# Designing a minibinder for a probable hydrogen peroxide-inducible genes activator from Actinomycetes

Target sequence: MQFRQLEYFVALARERHFARAASACYVSQPALSEAIRKLEHELGVPLVLRGSNFEGLTRRGIAWSSGREGSSRTVTRWSMK

Starting binder: QSAVERLDQEFMRNFKKRVRAHYRNVLARAKAKAAKLAAKRPSAAVDEEELEEELEEEVSAFAAEPVTGYVVSLYEEFRRKREKLLQ

This is the structural model for those sequences.
């Protein structure tokens, strides 16, 4: 477990947006996401809100659109706007 | 060994343990609540295995936000202490 993984996670929690968090940390989105997945795995604890669709159901946090979600679904995002 | 290095090492040693303990407490509360809700649902039209899977997903999603807040608070407290040592 590395302090960098925690820094990336805290940036995501603050920004409530993967792209903005990655930019704030000067890394790519894939690098940010991978660091957070490693952190979750090592802790054995979910940190990012996830629905049944891995690609981006986040509860009340982040507005998100995916072309693969054609059915009526509640968009879940973090509540911080 | 500097004071900053000792702070970093102590934080890392305790962080995993504290976060896991907090998650277990939150998860236990969420599971107890979900069990009460499931006991009130009519069972006639729903596959029990499918219902259990939905409840597990709901409990996991419910637990993630309180754990996120705890992790952020632990890290921010650590950073404040660390910054103070570096002044």
């Amino acid at each position: 477990m590395q302090f960098r993984q925690l820094e990336y996670f805290v940036a995501l929690a603050r920004e409530r947006h993967f792209a903005r968090a990655a930019s704030a940390c000067y890394v790519s989105q894939p690098a940010l996401s991978e660091a957070i997945r490693k952190l979750e795995h090592e802790l054995g604890v979910p940190l990012v809100l996830r629905g049944s669709n891995f690609e981006g159901l986040t509860r009340r946090g982040i507005a998100w659109s995916s072309g693969r979600e054609g059915s009526s679904r509640t968009v879940t995002r973090w509540s911080m706007k | 060994q500097s004071a900053v290095e000792r702070l970093d090492q102590e934080f890392m040693r305790n962080f995993k343990k504290r976060v896991r303990a907090h998650y277990r407490n939150v998860l236990a509360r969420a599971k107890a609540k979900a069990a009460k809700l499931a006991a009130k649902r009519p069972s006639a039209a729903v596959d029990e295995e499918e219902l259990e899977e939905e409840l597990e997903e709901e409990v996991s999603a419910f637990a993630a936000e309180p754990v996120t807040g705890y992790v952020v608070s632990l890290y921010e407290e650590f950073r404040r202490k660390r910054e103070k040592l570096l002044q």

None of these binders has been made or tested; all structures and binding effects are computed predictions.

## The two helices and the target's N-terminal region

Carrying T68I/Y75M in round 1, the binder is predicted to bind worse than the baseline, which remains the starting design. Binder Ile68 still rests on target Phe9 but cannot make threonine's hydrogen bond to the target's Leu47 backbone. Binder Met75 keeps tyrosine's partners, target Leu6 and Val10. The pose shifts, and either substitution could be responsible.

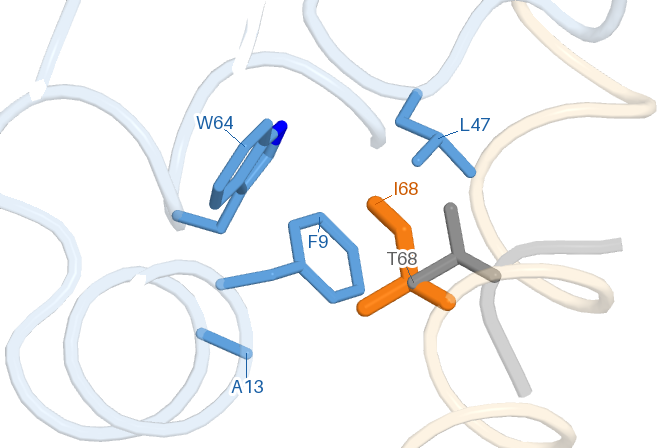
T68I near target Phe9 and Leu47, with the old side chain gray, the new one orange and target residues blue. Throughout, dashed lines are the polar contacts of just the one model drawn; only those that persist from model to model count as bonds in the text.

Introducing M12Q/V59A in round 2 raises predicted affinity, and both are carried forward. Binder Met12 lay against target Met1, Gln2 and Phe3; Gln12 keeps Phe3 and hydrogen-bonds to the Met1 backbone, while binder Phe11 also reaches Met1. Position 59 makes no lasting contact, so glutamine is the likelier contributor, though it is not tried alone.

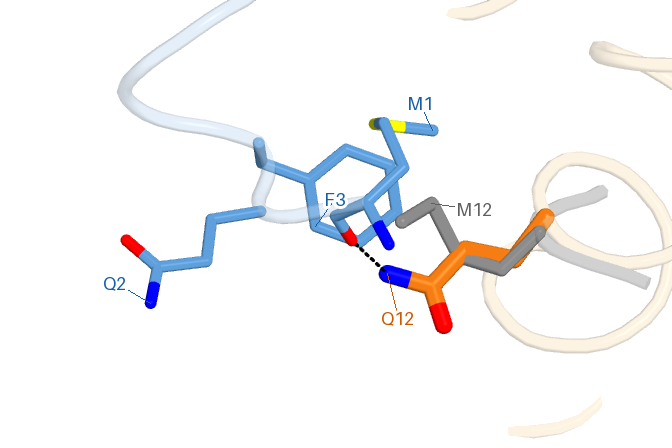
M12Q beside target Met1, Gln2 and Phe3.

Round 3's T68A/Y75F variant is predicted to be about as good a binder as the baseline and is not kept. Binder Ala68 gives up the hydrogen bond but touches target Phe9 and Leu47, while Phe75 adds target Glu7 to Leu6 and Val10. Neither hydroxyl seems essential, although new contacts in the shifted pose may compensate.

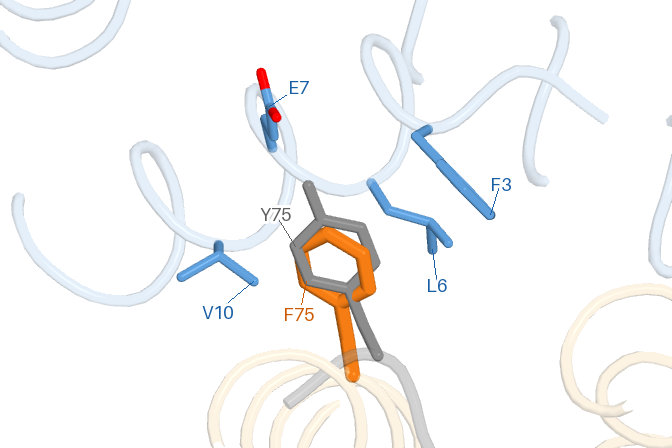
Y75F among target Phe3, Leu6, Glu7 and Val10.

With K33E/L37I/E58Q in round 4, the binder is expected to bind like the baseline, which stands. None of these binder positions had a steady contact, and Gln58 now only grazes target Trp64. Even reversing a charge seems to matter little away from the interface.

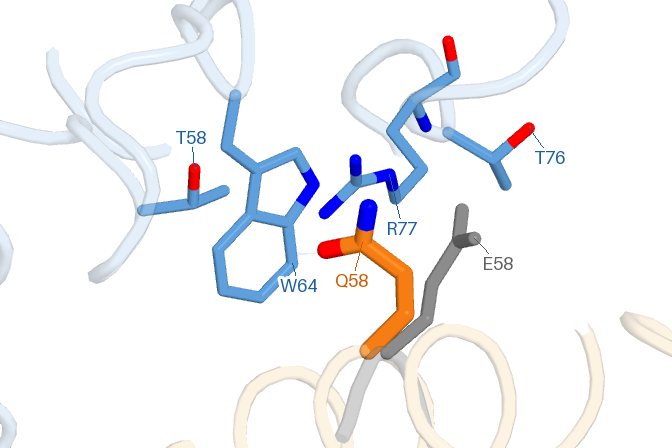
E58Q near target Thr58 and Trp64, with the old binder laid onto the new pose.

## Around target Phe9 and residues 42–46

Introducing Y23I/E57D/T68E in round 5 sharply lowers predicted affinity, and all three are dropped. The pose shifts, and binder Ile23 keeps target Val45 but loses Pro46, while Asp57 gains a salt bridge to target Arg59. Binder Glu68 abandons target Phe9 and Leu47 for Ala13. A carboxylate plausibly suits this largely nonpolar patch poorly.

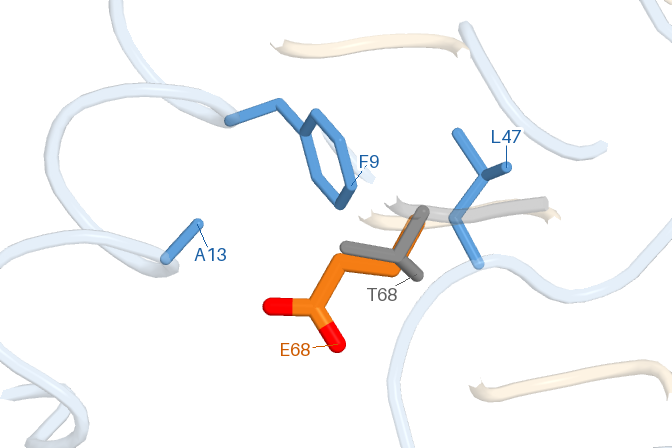
T68E near target Phe9, Ala13 and Leu47, with the old binder laid onto the new pose.

In round 6, the K16Y/Y23L/E57L variant is modelled as a far worse binder and is set aside. Binder Tyr16 keeps lysine's contacts with target Glu42 and Leu43 and adds hydrogen bonds to Glu42 and the Met1 backbone. Binder Leu23 loses target Pro46, and position 57 moves from target Arg59 to Leu57. In the shifted pose, binder Phe15 loses target Leu43, so the new bonds may come at the expense of nonpolar packing.

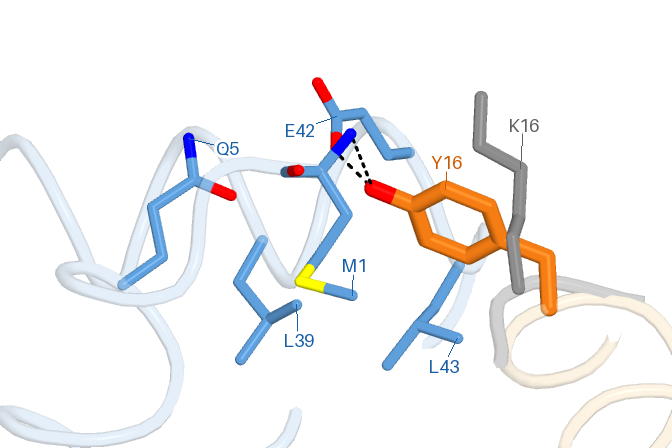
K16Y near target Met1, Glu42 and Leu43, with the old binder laid onto the new pose.

Carrying Q12K/T68A/Y75F in round 7, the binder is predicted to match the baseline, which stays. Binder Ala68 touches target Phe9 and Trp78, and Phe75 again adds target Glu7. Binder Lys12 lies against target Met1 and Phe3 without glutamine's hydrogen bond. Only Q12K separates this design from round 3, so that bond appears dispensable here.

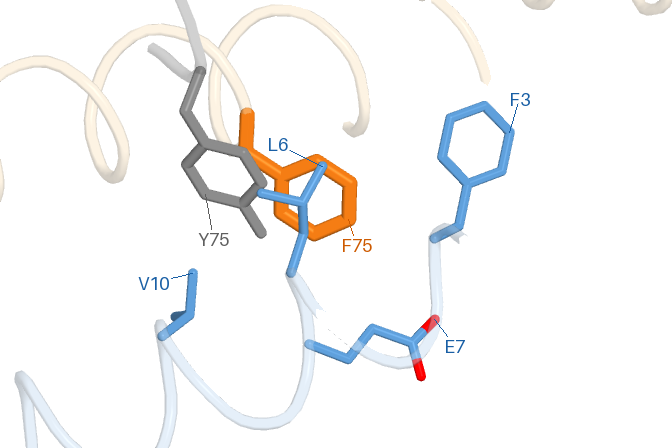
Y75F beside target Leu6, Glu7 and Val10.

## The target's Leu6 and Leu49 patches

Introducing F15E/E65F in round 8 greatly reduces computed affinity, so neither is kept. Binder Phe15 covered target Met1, Leu6 and Leu43, whereas Glu15 holds none of them. Position 65, previously unengaged, now reaches target Leu49, Phe54 and Val75 in a shifted pose. That new patch apparently cannot replace the hydrophobic cluster around binder Phe15.

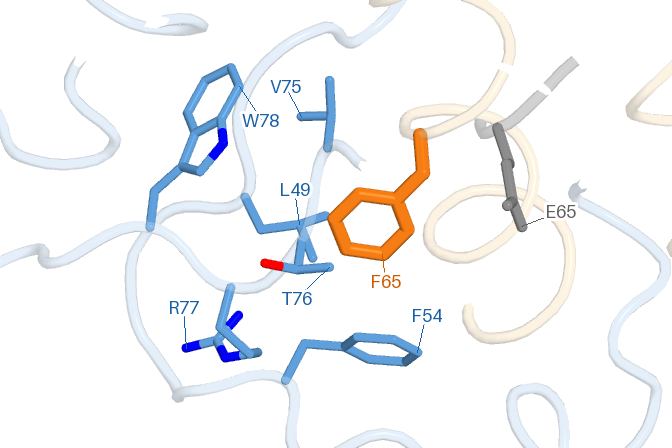
E65F near target Leu49, Phe54 and Val75.

Round 9 gives K16R/A61E/A64L, a variant predicted to be on a par with the baseline, which is retained. Binder Ala64 only brushed the target's loop; Leu64 lies along Pro46, Leu47, Val48 and Leu49, and binder Glu61 also settles against Leu49. Binder Arg16 hydrogen-bonds to the target's Glu42 backbone as binder Arg20 lets go of it. The added contacts bring no evident net gain.

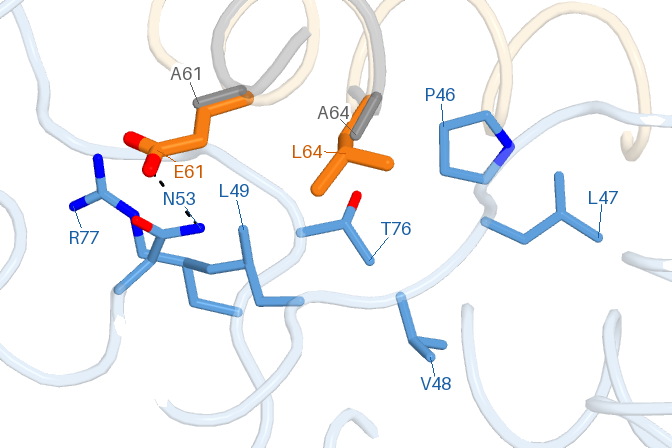
A64L and A61E along target Pro46 to Leu49, with the old binder laid onto the new pose.

With F11Y/E57D/V71W in round 10, the binder is predicted to bind far worse and is discarded. No reliable pose emerges, so the new contacts are unknown. In the baseline, binder Phe11 meets target Met1, Phe3 and Leu6, Val71 meets target Phe9, and Glu57 grazes target Arg59. An added hydroxyl or a bulky indole could disrupt the nonpolar sites, but that is conjecture.

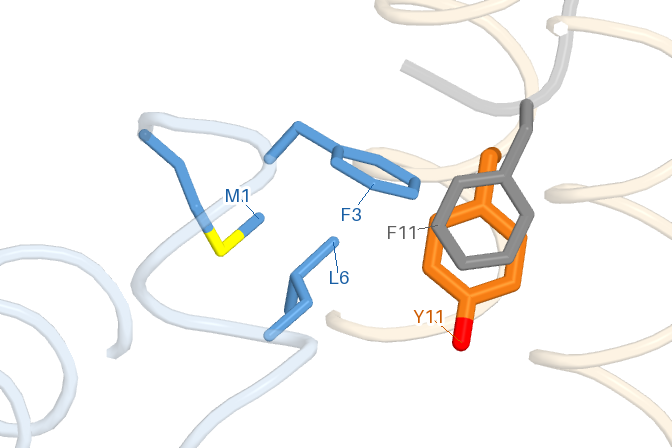
F11Y with target Met1, Phe3 and Leu6.

Introducing F11I/E57R/Y75E in round 11 steeply lowers predicted affinity, leaving the baseline in place. Binder Ile11 loses all of phenylalanine's contacts, Arg57 merely brushes target Asn53, and Glu75 puts a charge against target Leu6 and Val10. The pose shifts, and binder Asp8 and Gln12 leave target Phe3. Removing two aromatic rings probably undermines this hydrophobic patch.

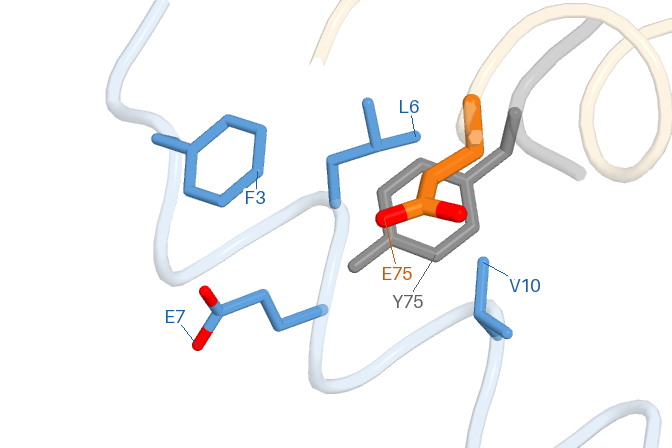
Y75E beside target Leu6, Glu7 and Val10.

In round 12, the K16A/E58A/A64I variant is predicted to be a better binder and becomes the baseline. Binder Ile64 turns alanine's glancing contacts into packing along target Pro46 to Leu49. Binder Ala16 loses target Glu42 and only skims Leu43, while Ala58 grazes target Ile62. Hydrophobic bulk suits the loop, but Leu64 reached the same residues without a gain, so isoleucine's shape or the two alanines may matter.

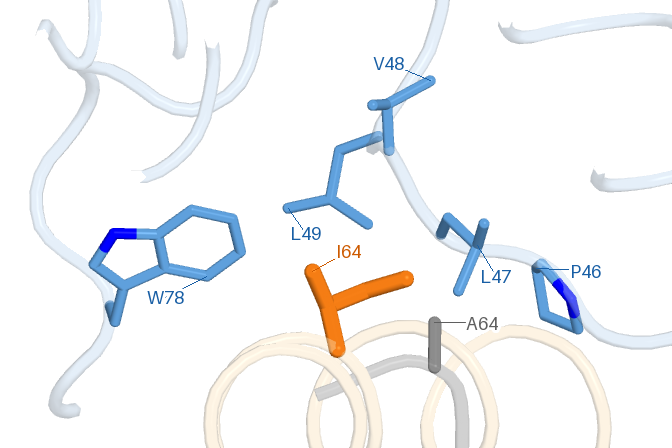
A64I along target Pro46, Leu47, Val48 and Leu49.

## The aromatic contacts and target residues 60–64

Carrying F11L/E54R/A58L in round 13, the binder is expected to bind worse, and the baseline holds. Binder Leu11 retains target Met1, Phe3 and Leu6, and Leu58 presses on target Ile62. Binder Glu54 had formed a salt bridge with target Arg60, whereas Arg54 places two positive charges together. Repulsion is a plausible cause, though the smaller side chain at 11 may contribute.

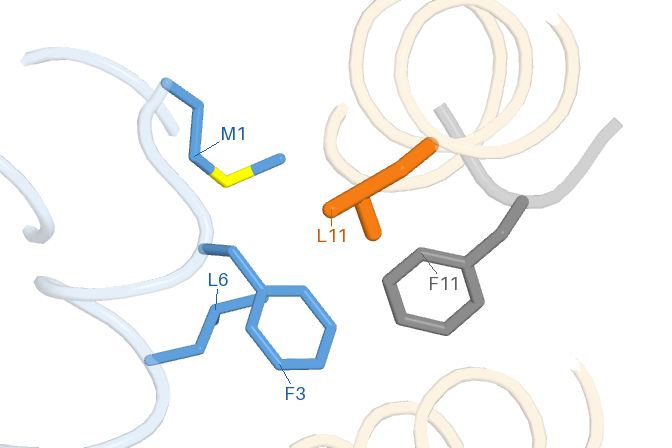
F11L against target Met1, Phe3 and Leu6.

Introducing F15Y/A61S in round 14 lowers predicted affinity, and both are dropped. Binder Tyr15 keeps target Met1, Leu6 and Leu43, while Ser61 adds faint contacts beyond target Leu49. The contacts do not explain the decline, although placing a hydroxyl among nonpolar side chains can be costly.

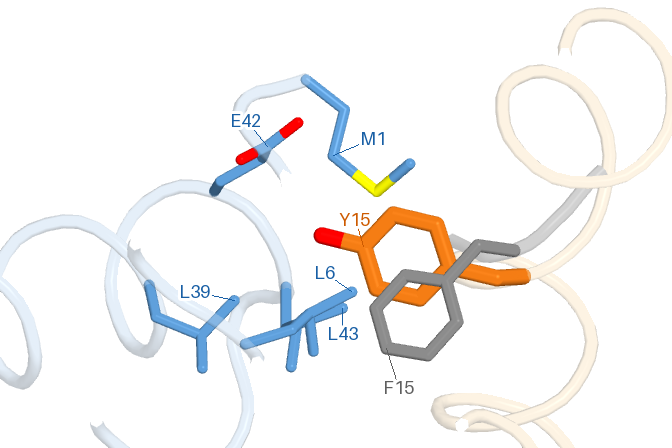
F15Y among target Met1, Leu6, Leu39 and Leu43.

Round 15's Y23H/F62Y/T68A variant is modelled as a better binder, and all three are carried forward. Binder position 62 trades a glancing contact with target Ile62 for packing on Trp64, and binder Arg41 gains a hydrogen bond to the target's Gly61 backbone. Binder Ala68 stays on target Phe9, now joined by binder Val72, perhaps because alanine leaves more room. Binder His23 keeps target Val45 but loses Pro46, so that loss alone is unlikely to explain rounds 5 and 6.

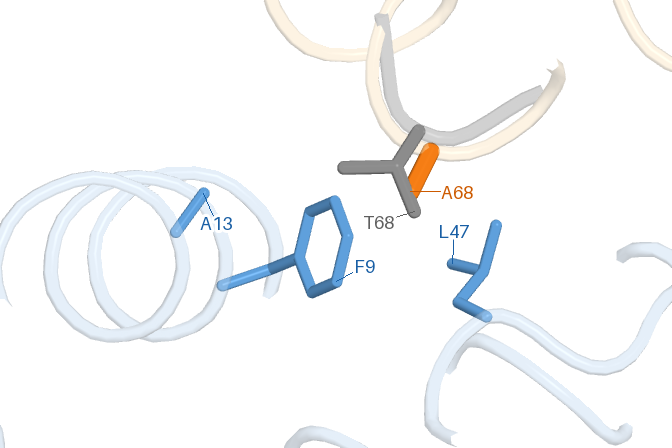
T68A near target Phe9, Ala13 and Leu47.

With L37I/K40E/A58Q in round 16, the binder is predicted to bind like the baseline, so none is adopted. Binder Gln58 exchanges alanine's contact with target Ile62 for Phe54 and Leu57, while binder Leu51 picks up Ile62. Binder Ile37 only skims target Ala63 and Trp64, and position 40 stays unengaged. These peripheral contacts seem largely interchangeable.

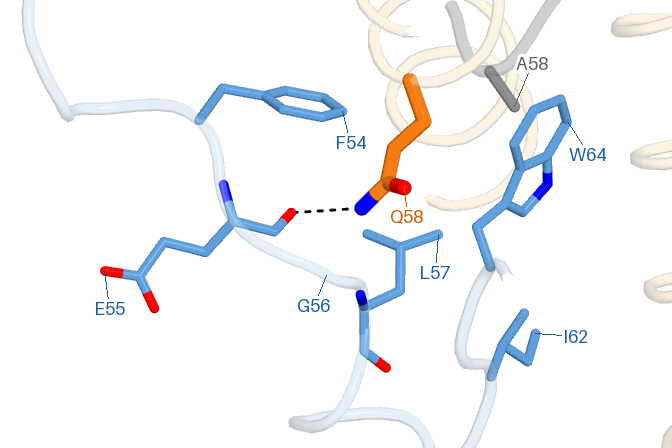
A58Q near target Phe54, Leu57 and Ile62.

## What the target asks of a binder

The best design comes from round 15 and carries M12Q/K16A/Y23H/E58A/V59A/F62Y/A64I/T68A. It has a confidently modelled interface and is predicted to bind far better than the start.

Final binder: QSAVERLDQEFQRNFAKRVRAHHRNVLARAKAKAAKLAAKRPSAAVDEEELEEELEEAASAYAIEPVAGYVVSLYEEFRRKREKLLQ

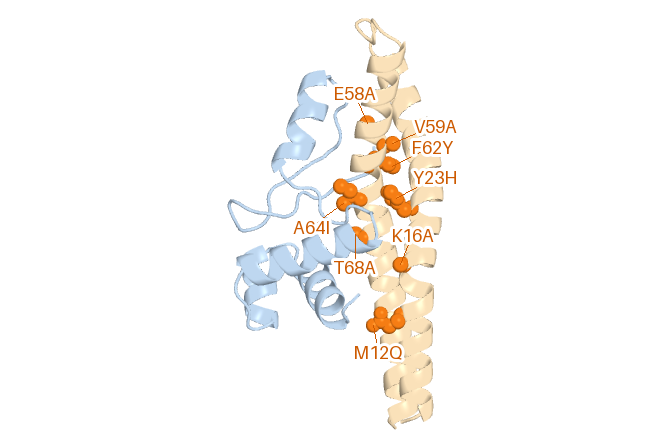
The final complex, with the target pale blue, the binder pale orange and side chains that differ from the start as orange spheres.

The predictions favor a hydrophobic core, with binder Phe11 and Phe15 covering target Met1, Phe3, Leu6 and Leu43, and tyrosine or phenylalanine at 75 over target Leu6 and Val10. Target Phe9 is best met by a small residue at binder position 68 alongside Val71 and Val72. Binder Ile64 suits the target's Pro46 to Leu49 loop, and Tyr62 suits target Trp64.

Around this core, the favored design hydrogen-bonds to the target's backbone through Gln12, Arg20 and Arg41. It also places binder Glu50 and Glu54 by target Arg60, and Glu76 by target Arg14.

The predictions argue against acidic residues at binder positions 15, 68 and 75, a positive charge at 54, replacing either core phenylalanine, and added bulk at 68 or 71. Because substitutions always came in groups, each of these preferences is an inference.